Fitting a minibinder to peroxiredoxin 1 from Brugia malayi

The binder covers a patch of helix and neighbouring loops on the thioredoxin domain of Brugia malayi peroxiredoxin 1, a surface that mixes aromatic, small and acidic side chains. It is a helical protein of 90 residues and meets the target mainly through its first two helices. All structures and binding outcomes here are computed, and none has been measured.

Target sequence: LGPKNKAPDFSGTAVVNGDFKTISMKDYKGKWLILFFYPLDFTFVCPTEITAFSDRCAEFQKLNTELIACSCDSHFSHLAWIQTPRSEVGGLGDMKIPVLADFNKDIANAFGVLDHETGISYRGLFLIDPSGEIRHSLVNDLSVGRSVDEAFRTLKAFQF

Starting binder sequence: VSLRAFARQLQIMLRAMQLAHEHGEPELEDHAFDSALRQMKEVSRDNPQMRRATEQIERAYRENLGNRRRFLEEMQRIIDDFIRRYVLNQ

Predicted complex (target, then binder):
């Protein structure tokens, strides 16, 4: 799944400001959307990439762009992780962007980032324009998918 | 993976299961444990202290089928003991 393809529809429960909320693709019609996948909540990987996107979400919002973090963990796993302070080992802390739960794995599967052997997602990032088309995607490249600056530059390039 | 990081991971996983239990979502409670157990087994593969804790948690699950509250209490006790033995004594 790549550029110029219609993004798969999705709907699911996310943690938004500490509460559970259903979010879907239709909520983002008319806006740019960066949907990014990470493999697992709270297992051994510093959440720096995820928190960096959250910390800088206002920069994207000024460009009519929203961000969603997603994994195949349950919304309860997301909430427990968010409730663990960022200052603690393995904690995530408060998030300024939704953390979407793809517990049934349908979203990761539709976006082509589900590892069927393990049931977890690969790292992936999808830039989706206001009409719902994927304009840019990165899958399995850990070094590129970690840069908020690169995502921001790419967004500006496609908007202009 | 450090013993402290493993213990923290167990604590967060227990909290997720407690939240699912409090919200009355038994299917998610079972799926949360299955996901947690797979993660614990992978992490503990090459570490005897972690493997023993994982086996204790799995046994507690099997022994408390039909009594989710008791399983969660047993899991909390196993985690607390792991922390006391291997994390706080460093």
């Amino acid at each position: 799944l790549g550029p110029k393809n219609k993004a798969p529809d999705f709907s699911g429960t996310a943690v938004v400001n500490g509460d559970f909320k259903t979010i879907s693709m239709k909520d983002y019609k008319g806006k740019w959307l960066i949907l990014f996948f990470y493999p697992l909540d709270f297992t051994f990987v510093c959440p720096t990439e995820i928190t960096a996107f959250s910390d800088r979400c206002a920069e994207f919002q000024k460009l009519n762009t929203e961000l969603i973090a997603c994994s195949c963990d349950s919304h309860f796993s997301h909430l427990a992780w968010i409730q663990t302070p960022r200052s603690e080992v393995g904690g995530l802390g408060d998030m300024k962007i939704p953390v979407l739960a793809d517990f049934n794995k349908d979203i990761a599967n539709a976006f082509g980032v589900l590892d069927h052997e393990t049931g977890i997602s690969y790292r992936g990032l999808f830039l989706i324009d206001p009409s719902g088309e994927i304009r840019h995607s990165l899958v399995n490249d850990l070094s590129v998918g970690r840069s908020v600056d690169e995502a921001f530059r790419t967004l500006k390039a496609f908007q202009f | 993976v450090s013993l402290r990081a493993f213990a923290r991971q167990l604590q967060i996983m227990l909290r997720a299961m407690q939240l699912a239990h409090e919200h009355g979502e038994p299917e998610l409670e079972d799926h949360a444990f299955d996901s947690a157990l797979r993660q614990m087994k992978e992490v503990s593969r090459d570490n005897p202290q972690m493997r023993r804790a994982t086996e204790q948690i799995e046994r507690a699950y099997r022994e408390n089928l039909g009594n989710r509250r008791r399983f969660l209490e047993e899991m909390q006790r196993i985690i607390d003991d792991f922390i006391r033995r291997y994390v706080l004594n460093q």

Each trial makes one or more mutations in the running best, which at first is the starting binder, and is compared with it.

Trial 1. What happens when p.Leu19Phe and p.Ala20Val enlarge two neighbours on the binder's first helix?

Prediction: Computed binding goes down sharply. Leu19 lies against the target's Phe76, Leu79 and Ala80, and Ala20 also touches Phe76. The variant cannot be placed reliably, so its contacts are unknown. Crowding around Phe76 is a plausible cause, though either mutation could be responsible.

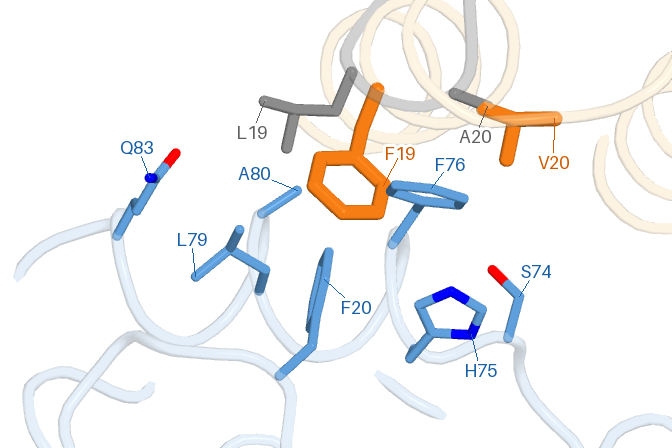
The p.Leu19Phe and p.Ala20Val variant is laid onto the earlier pose near target Phe76, Leu79 and Ala80, with old side chains gray, new ones orange and target residues blue. Dashes in these pictures mark polar contacts in a single prediction; the text goes by what most predictions agree on, which may be fewer bonds.

Trial 2. How does the binder respond to p.Ile12Ala, which trims a side chain in the first helix?

Prediction: It ranks lower. Ile12 reaches four target residues, Phe42, Ala80, Trp81 and Thr84. No dependable pose emerges with alanine, whose single methyl group probably leaves this largely hydrophobic site underfilled.

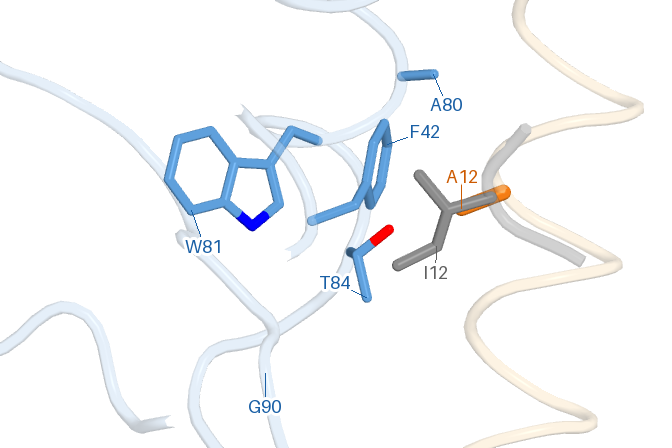
Position 12 is shown for p.Ile12Ala among target Phe42, Ala80, Trp81 and Thr84.

Trial 3. What follows from placing amides in the first helix and the loop after it, with p.Leu19Gln and p.Glu25Asn?

Prediction: A large loss is expected. Both original residues rest on the target's Phe76, and the variant's binding position is uncertain. Glutamine would bring a polar group onto the greasy surface that leucine covers. Together with trial 1, this suggests that Leu19 suits the site in both shape and polarity, although it is never changed alone.

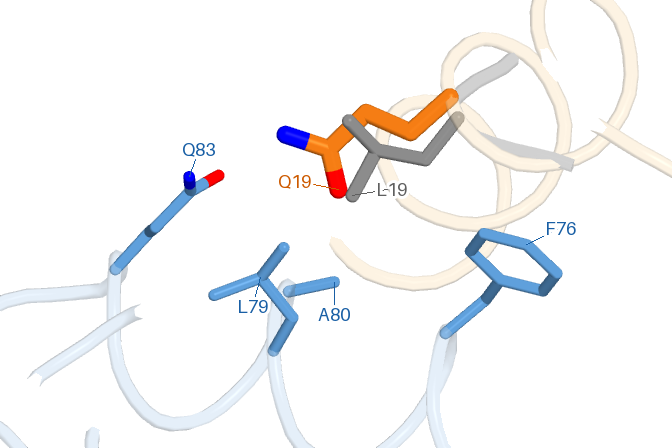
The p.Leu19Gln side chain is overlaid on the earlier pose beside target Phe76, Leu79 and Ala80.

Trial 4. What does p.Gln9Asn do by shortening a first-helix amide by one carbon?

Prediction: The effect is positive. Gln9 touches the target's Phe42 and Phe44, whereas Asn9 keeps only Phe44 in this model. The shorter side chain may sit more easily against that loop, but the contacts alone do not explain the gain. Asn9 is carried forward.

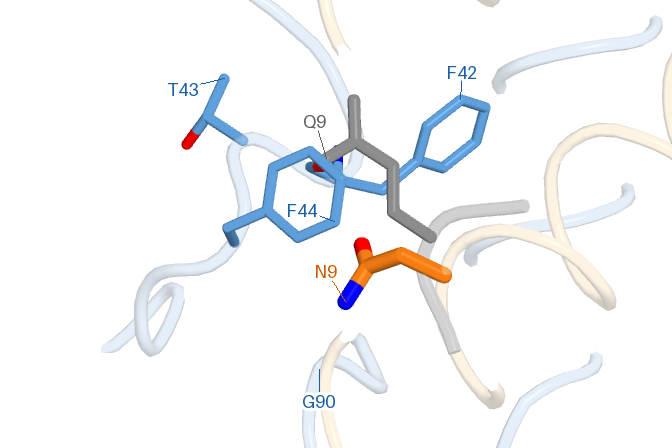
The p.Gln9Asn mutation appears beside target Phe42, Thr43 and Phe44.

Trial 5. How do p.His31Tyr in the second helix and p.Arg69Glu in the fourth affect the design?

Prediction: Computed binding goes up. Tyr31 leans on the target's Phe103, as histidine does, and its larger ring may cover that aromatic partner better. Position 69 has no lasting target contact with either charge. Tyrosine offers the more direct explanation, but the two are not separated, and both join the running best.

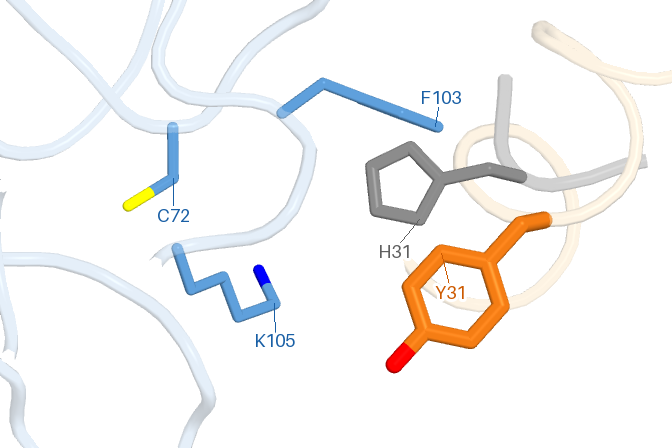
The p.His31Tyr mutation is drawn with target Phe103 and Lys105.

Trial 6. What comes of p.Arg8Lys and p.Ala16Gly, both in the first helix?

Prediction: The variant ranks far lower. Lys8 preserves arginine's salt bridge to the target's Glu88. Ala16 grazes the target's Phe76, Ser77 and Ala80, and glycine loses the touch on Ser77. Binder His23 also parts from target Phe20, although new contacts appear along the second helix. Glycine may loosen the helix, and lysine offers fewer hydrogen bonds than arginine, so either could contribute.

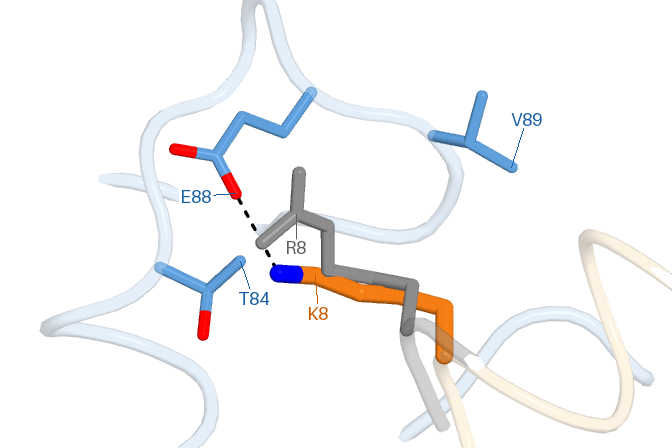
The p.Arg8Lys mutation is seen near target Thr84, Glu88 and Val89.

Trial 7. Where do p.Phe6Leu and p.Arg15His in the first helix, combined with p.Gln39Lys in the second, take the design?

Prediction: They bring a large predicted gain. Gln39 only brushes the target's Leu40 and Thr43, while Lys39 lies against Leu40 and forms a salt bridge with Asp73. Lysine suits such a spot, having a hydrocarbon stem and a charged tip. His15 retains arginine's contact with target Ala80 and hydrogen bond to Gln83. Leu6 gives up phenylalanine's faint contact with target Phe44.

Elsewhere, binder Arg8 and Tyr31 gain hydrogen bonds to the target backbone at Val89 and Phe103 respectively, and Ala16 settles onto Ser77. Binder Asn9 leaves Phe44 and Glu25 leaves Phe76. This trial cannot divide the credit, and all three mutations are carried forward.

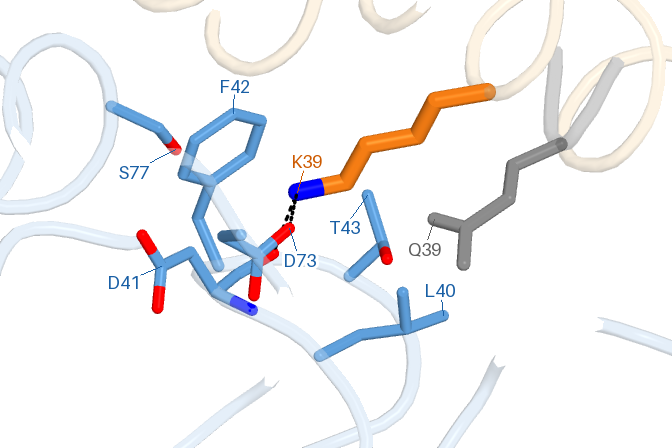
For p.Gln39Lys, the old binder is laid onto the new pose near target Leu40, Thr43 and Asp73.

Trial 8. What is the result of p.Asn9Leu, p.Met13Phe and p.His15Arg along the first helix?

Prediction: The effect is strongly negative. In the running best, Asn9 and Met13 both touch the target's Phe42, and His15 meets Ala80 and Gln83. The variant has no trustworthy pose. Since arginine occupies position 15 in earlier well-placed designs, crowding of Phe42 by the two bulkier hydrophobic residues seems the likelier cause.

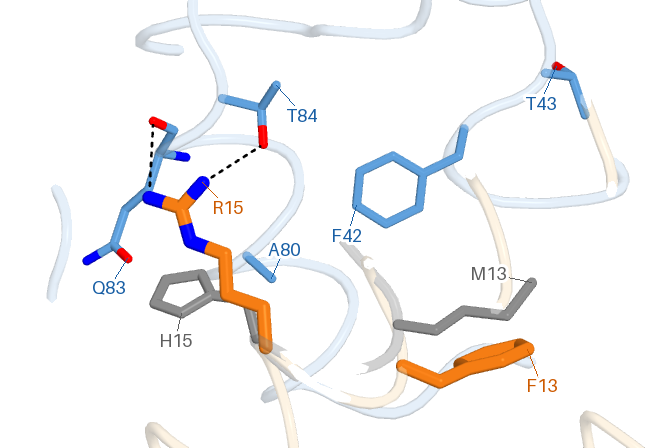
The sites of p.His15Arg and p.Met13Phe are shown with target Phe42, Ala80 and Gln83.

Trial 9. What if p.His15Arg is paired with two new charges on the second helix, p.Ala32Asp and p.Ser35Arg?

Prediction: Computed binding falls. Arg15 keeps histidine's partners. Ala32 and Ser35 both rest on the target's Phe103, and their replacements leave it. Arg35 reaches target Leu40 and Ile120 and forms a salt bridge with Asp73. Asp32 hydrogen-bonds to target Ser74 but also sits close to Asp73, where repulsion between like charges may outweigh the new bonds.

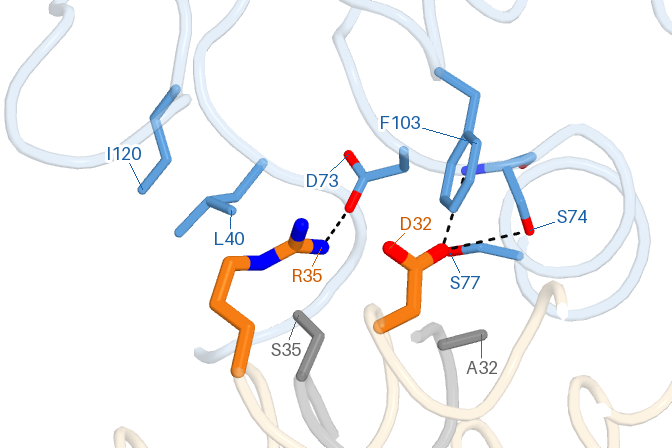
The p.Ala32Asp and p.Ser35Arg mutations are drawn near target Asp73, Ser74 and Phe103, with the old binder laid onto the new pose.

Trial 10. How does p.Ser35Arg fare alongside its helix neighbour p.Asp34His?

Prediction: The ranking is essentially unchanged. Neither residue at position 34 holds a steady target contact. Arg35 again trades the target's Phe103 for a salt bridge with Asp73, while binder Tyr31 loses its backbone hydrogen bond and Ala16 lifts off Phe76 and Ser77. Gains and losses may simply cancel, and the running best stays.

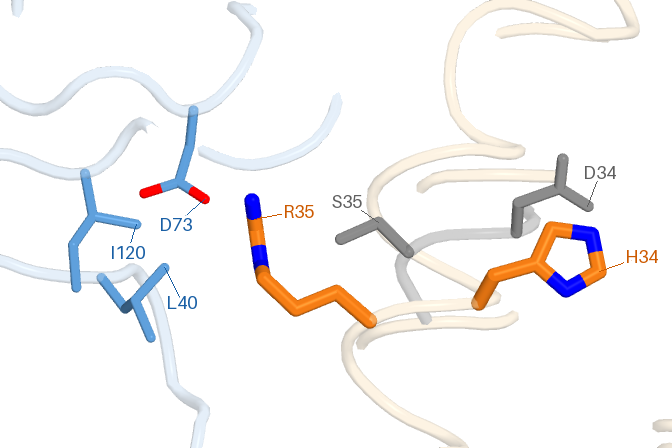
The old binder is overlaid on the new pose for p.Ser35Arg and p.Asp34His, with target Leu40, Asp73 and Ile120.

Trial 11. What do p.His15Arg and p.Ala32Asp do as a pair?

Prediction: They produce a large predicted loss. Arg15 still meets the target's Ala80 and Gln83. Asp32 stays on target Phe103 but again lies near Asp73, and the backbone hydrogen bonds from binder Arg8 and Tyr31 disappear. Trial 9 differs only by Arg35 and loses less, which suggests that a nearby positive charge partly offsets the repulsion.

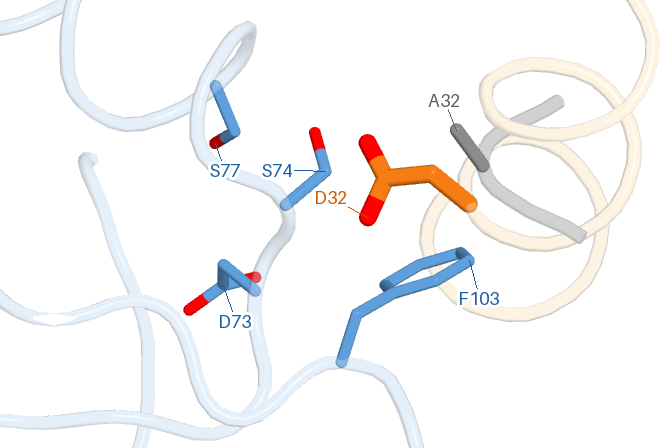
The p.Ala32Asp mutation is shown by target Asp73 and Phe103, with the old binder placed on the new pose.

Trial 12. What happens with p.Ala7Gly in the first helix and p.Lys39Gln in the second?

Prediction: Computed binding drops steeply. Gln39 only skims the target's Leu40, Asp41, Phe42 and Phe44, and the salt bridge to Asp73 is gone. Position 7 has no steady target contact, though glycine could weaken the helix. The result supports a role for Lys39 without isolating it.

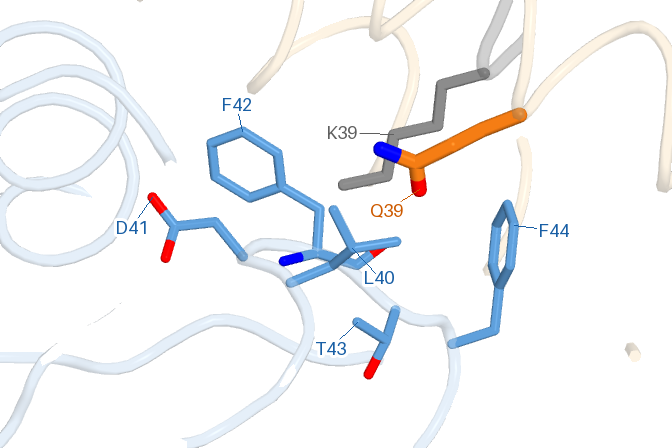
The p.Lys39Gln mutation appears beside the target loop from Leu40 to Phe44, with the old binder laid onto the new pose.

Trial 13. How do p.Ala32Asp and p.Ser35Arg behave with His15 left in place?

Prediction: The variant ranks much lower. Asp32 again bonds to the target's Ser74 while approaching Asp73. Arg35 forms its salt bridge with Asp73 but also comes near the target's positive Lys105. Every variant carrying Asp32 loses, consistent with an unfavorable charge there. Trial 9 has the same pair plus Arg15 and loses less, so histidine is not clearly preferable at position 15.

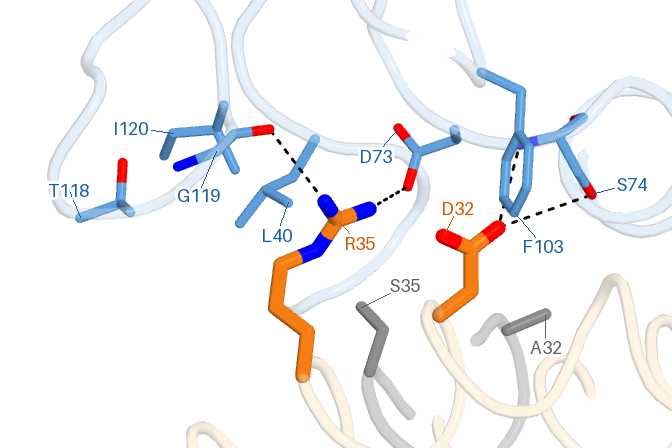
With the old binder overlaid on the new pose, p.Ser35Arg and p.Ala32Asp are shown near target Leu40, Asp73, Ser74 and Phe103.

Trial 14. What if p.Ser35Arg and p.Lys39Gln move a positive charge one helical turn, accompanied by p.His15Arg?

Prediction: The effect is negative. Arg35 takes over the target's Leu40 and Asp73, Gln39 turns to Phe44, and Arg15 keeps the usual partners. Binder Ala16 loses Phe76 and Ser77, and Tyr31 loses its backbone hydrogen bond. A salt bridge from position 35 may be only a partial substitute for one from position 39.

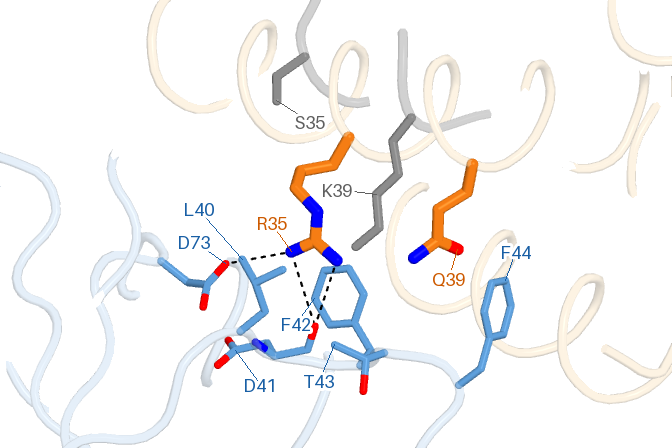
The p.Lys39Gln and p.Ser35Arg mutations are drawn with target Leu40, Phe44 and Asp73, the old binder laid onto the new pose.

Trial 15. What does p.Leu6Phe do alone, restoring the starting residue in the first helix?

Prediction: Computed binding goes down by a wide margin. Leu6 has no steady target contact, and Phe6 just grazes the target's Phe44. Some contacts appear elsewhere, but binder Arg8 loses its hydrogen bond to Val89 and Ala16 leaves Phe76 and Ser77. The ring may alter how the helix sits. This single reversal shows that the predictions prefer leucine here, even though it adds no contact of its own.

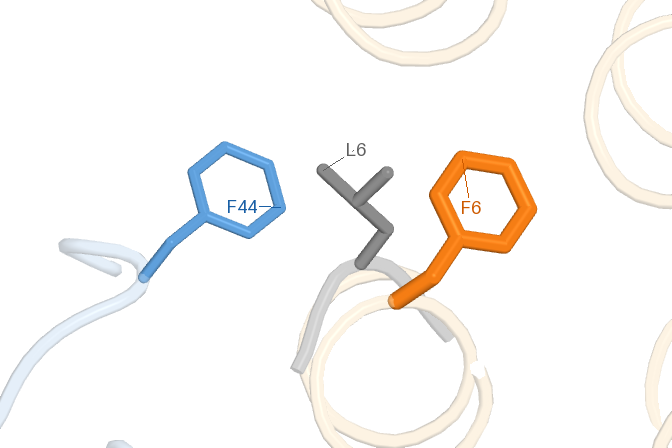
The p.Leu6Phe mutation is shown next to target Phe44.

The overall best is the design from trial 7, carrying p.Phe6Leu, p.Gln9Asn, p.Arg15His, p.His31Tyr, p.Gln39Lys and p.Arg69Glu. It ranks far higher than the starting binder in predicted binding, and its interface is modelled with confidence.

Final binder sequence: VSLRALARNLQIMLHAMQLAHEHGEPELEDYAFDSALRKMKEVSRDNPQMRRATEQIERAYRENLGNRERFLEEMQRIIDDFIRRYVLNQ

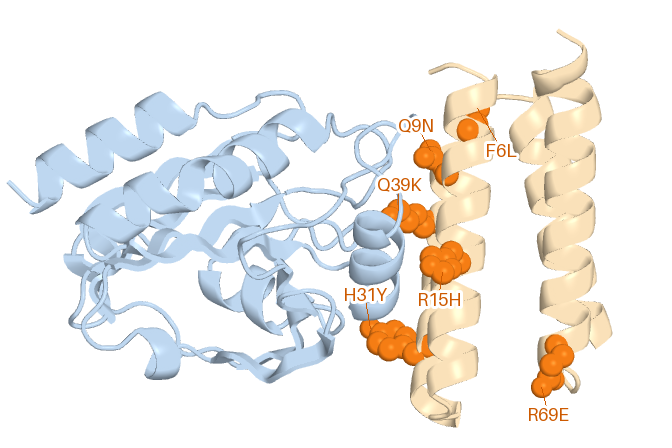
The whole final complex is shown with the target pale blue, the binder pale orange and the side chains that differ from the start as orange spheres.

For this target, the predictions favor a closely fitted hydrophobic face on the binder's first helix. Ile12 fills the site between the target's Phe42 and Trp81, Met13 and a short Asn9 flank Phe42, and Ala16, Leu19 and Ala20 fit around Phe76. At position 6, leucine is preferred to phenylalanine. On the second helix, the favored arrangement surrounds target Phe103 with Leu28, an aromatic Tyr31 and small residues at 32 and 35. Polar contacts complete the interface, with binder Arg8 paired to target Glu88, Lys39 to Asp73, and histidine or arginine at 15 to Gln83.

The predictions argue against shrinking Ile12 and, less firmly because these mutations come in groups, against extra bulk near the target's Phe42 or Phe76, a polar residue at binder position 19, glycine in the first helix, and a negative charge beside the target's Asp73.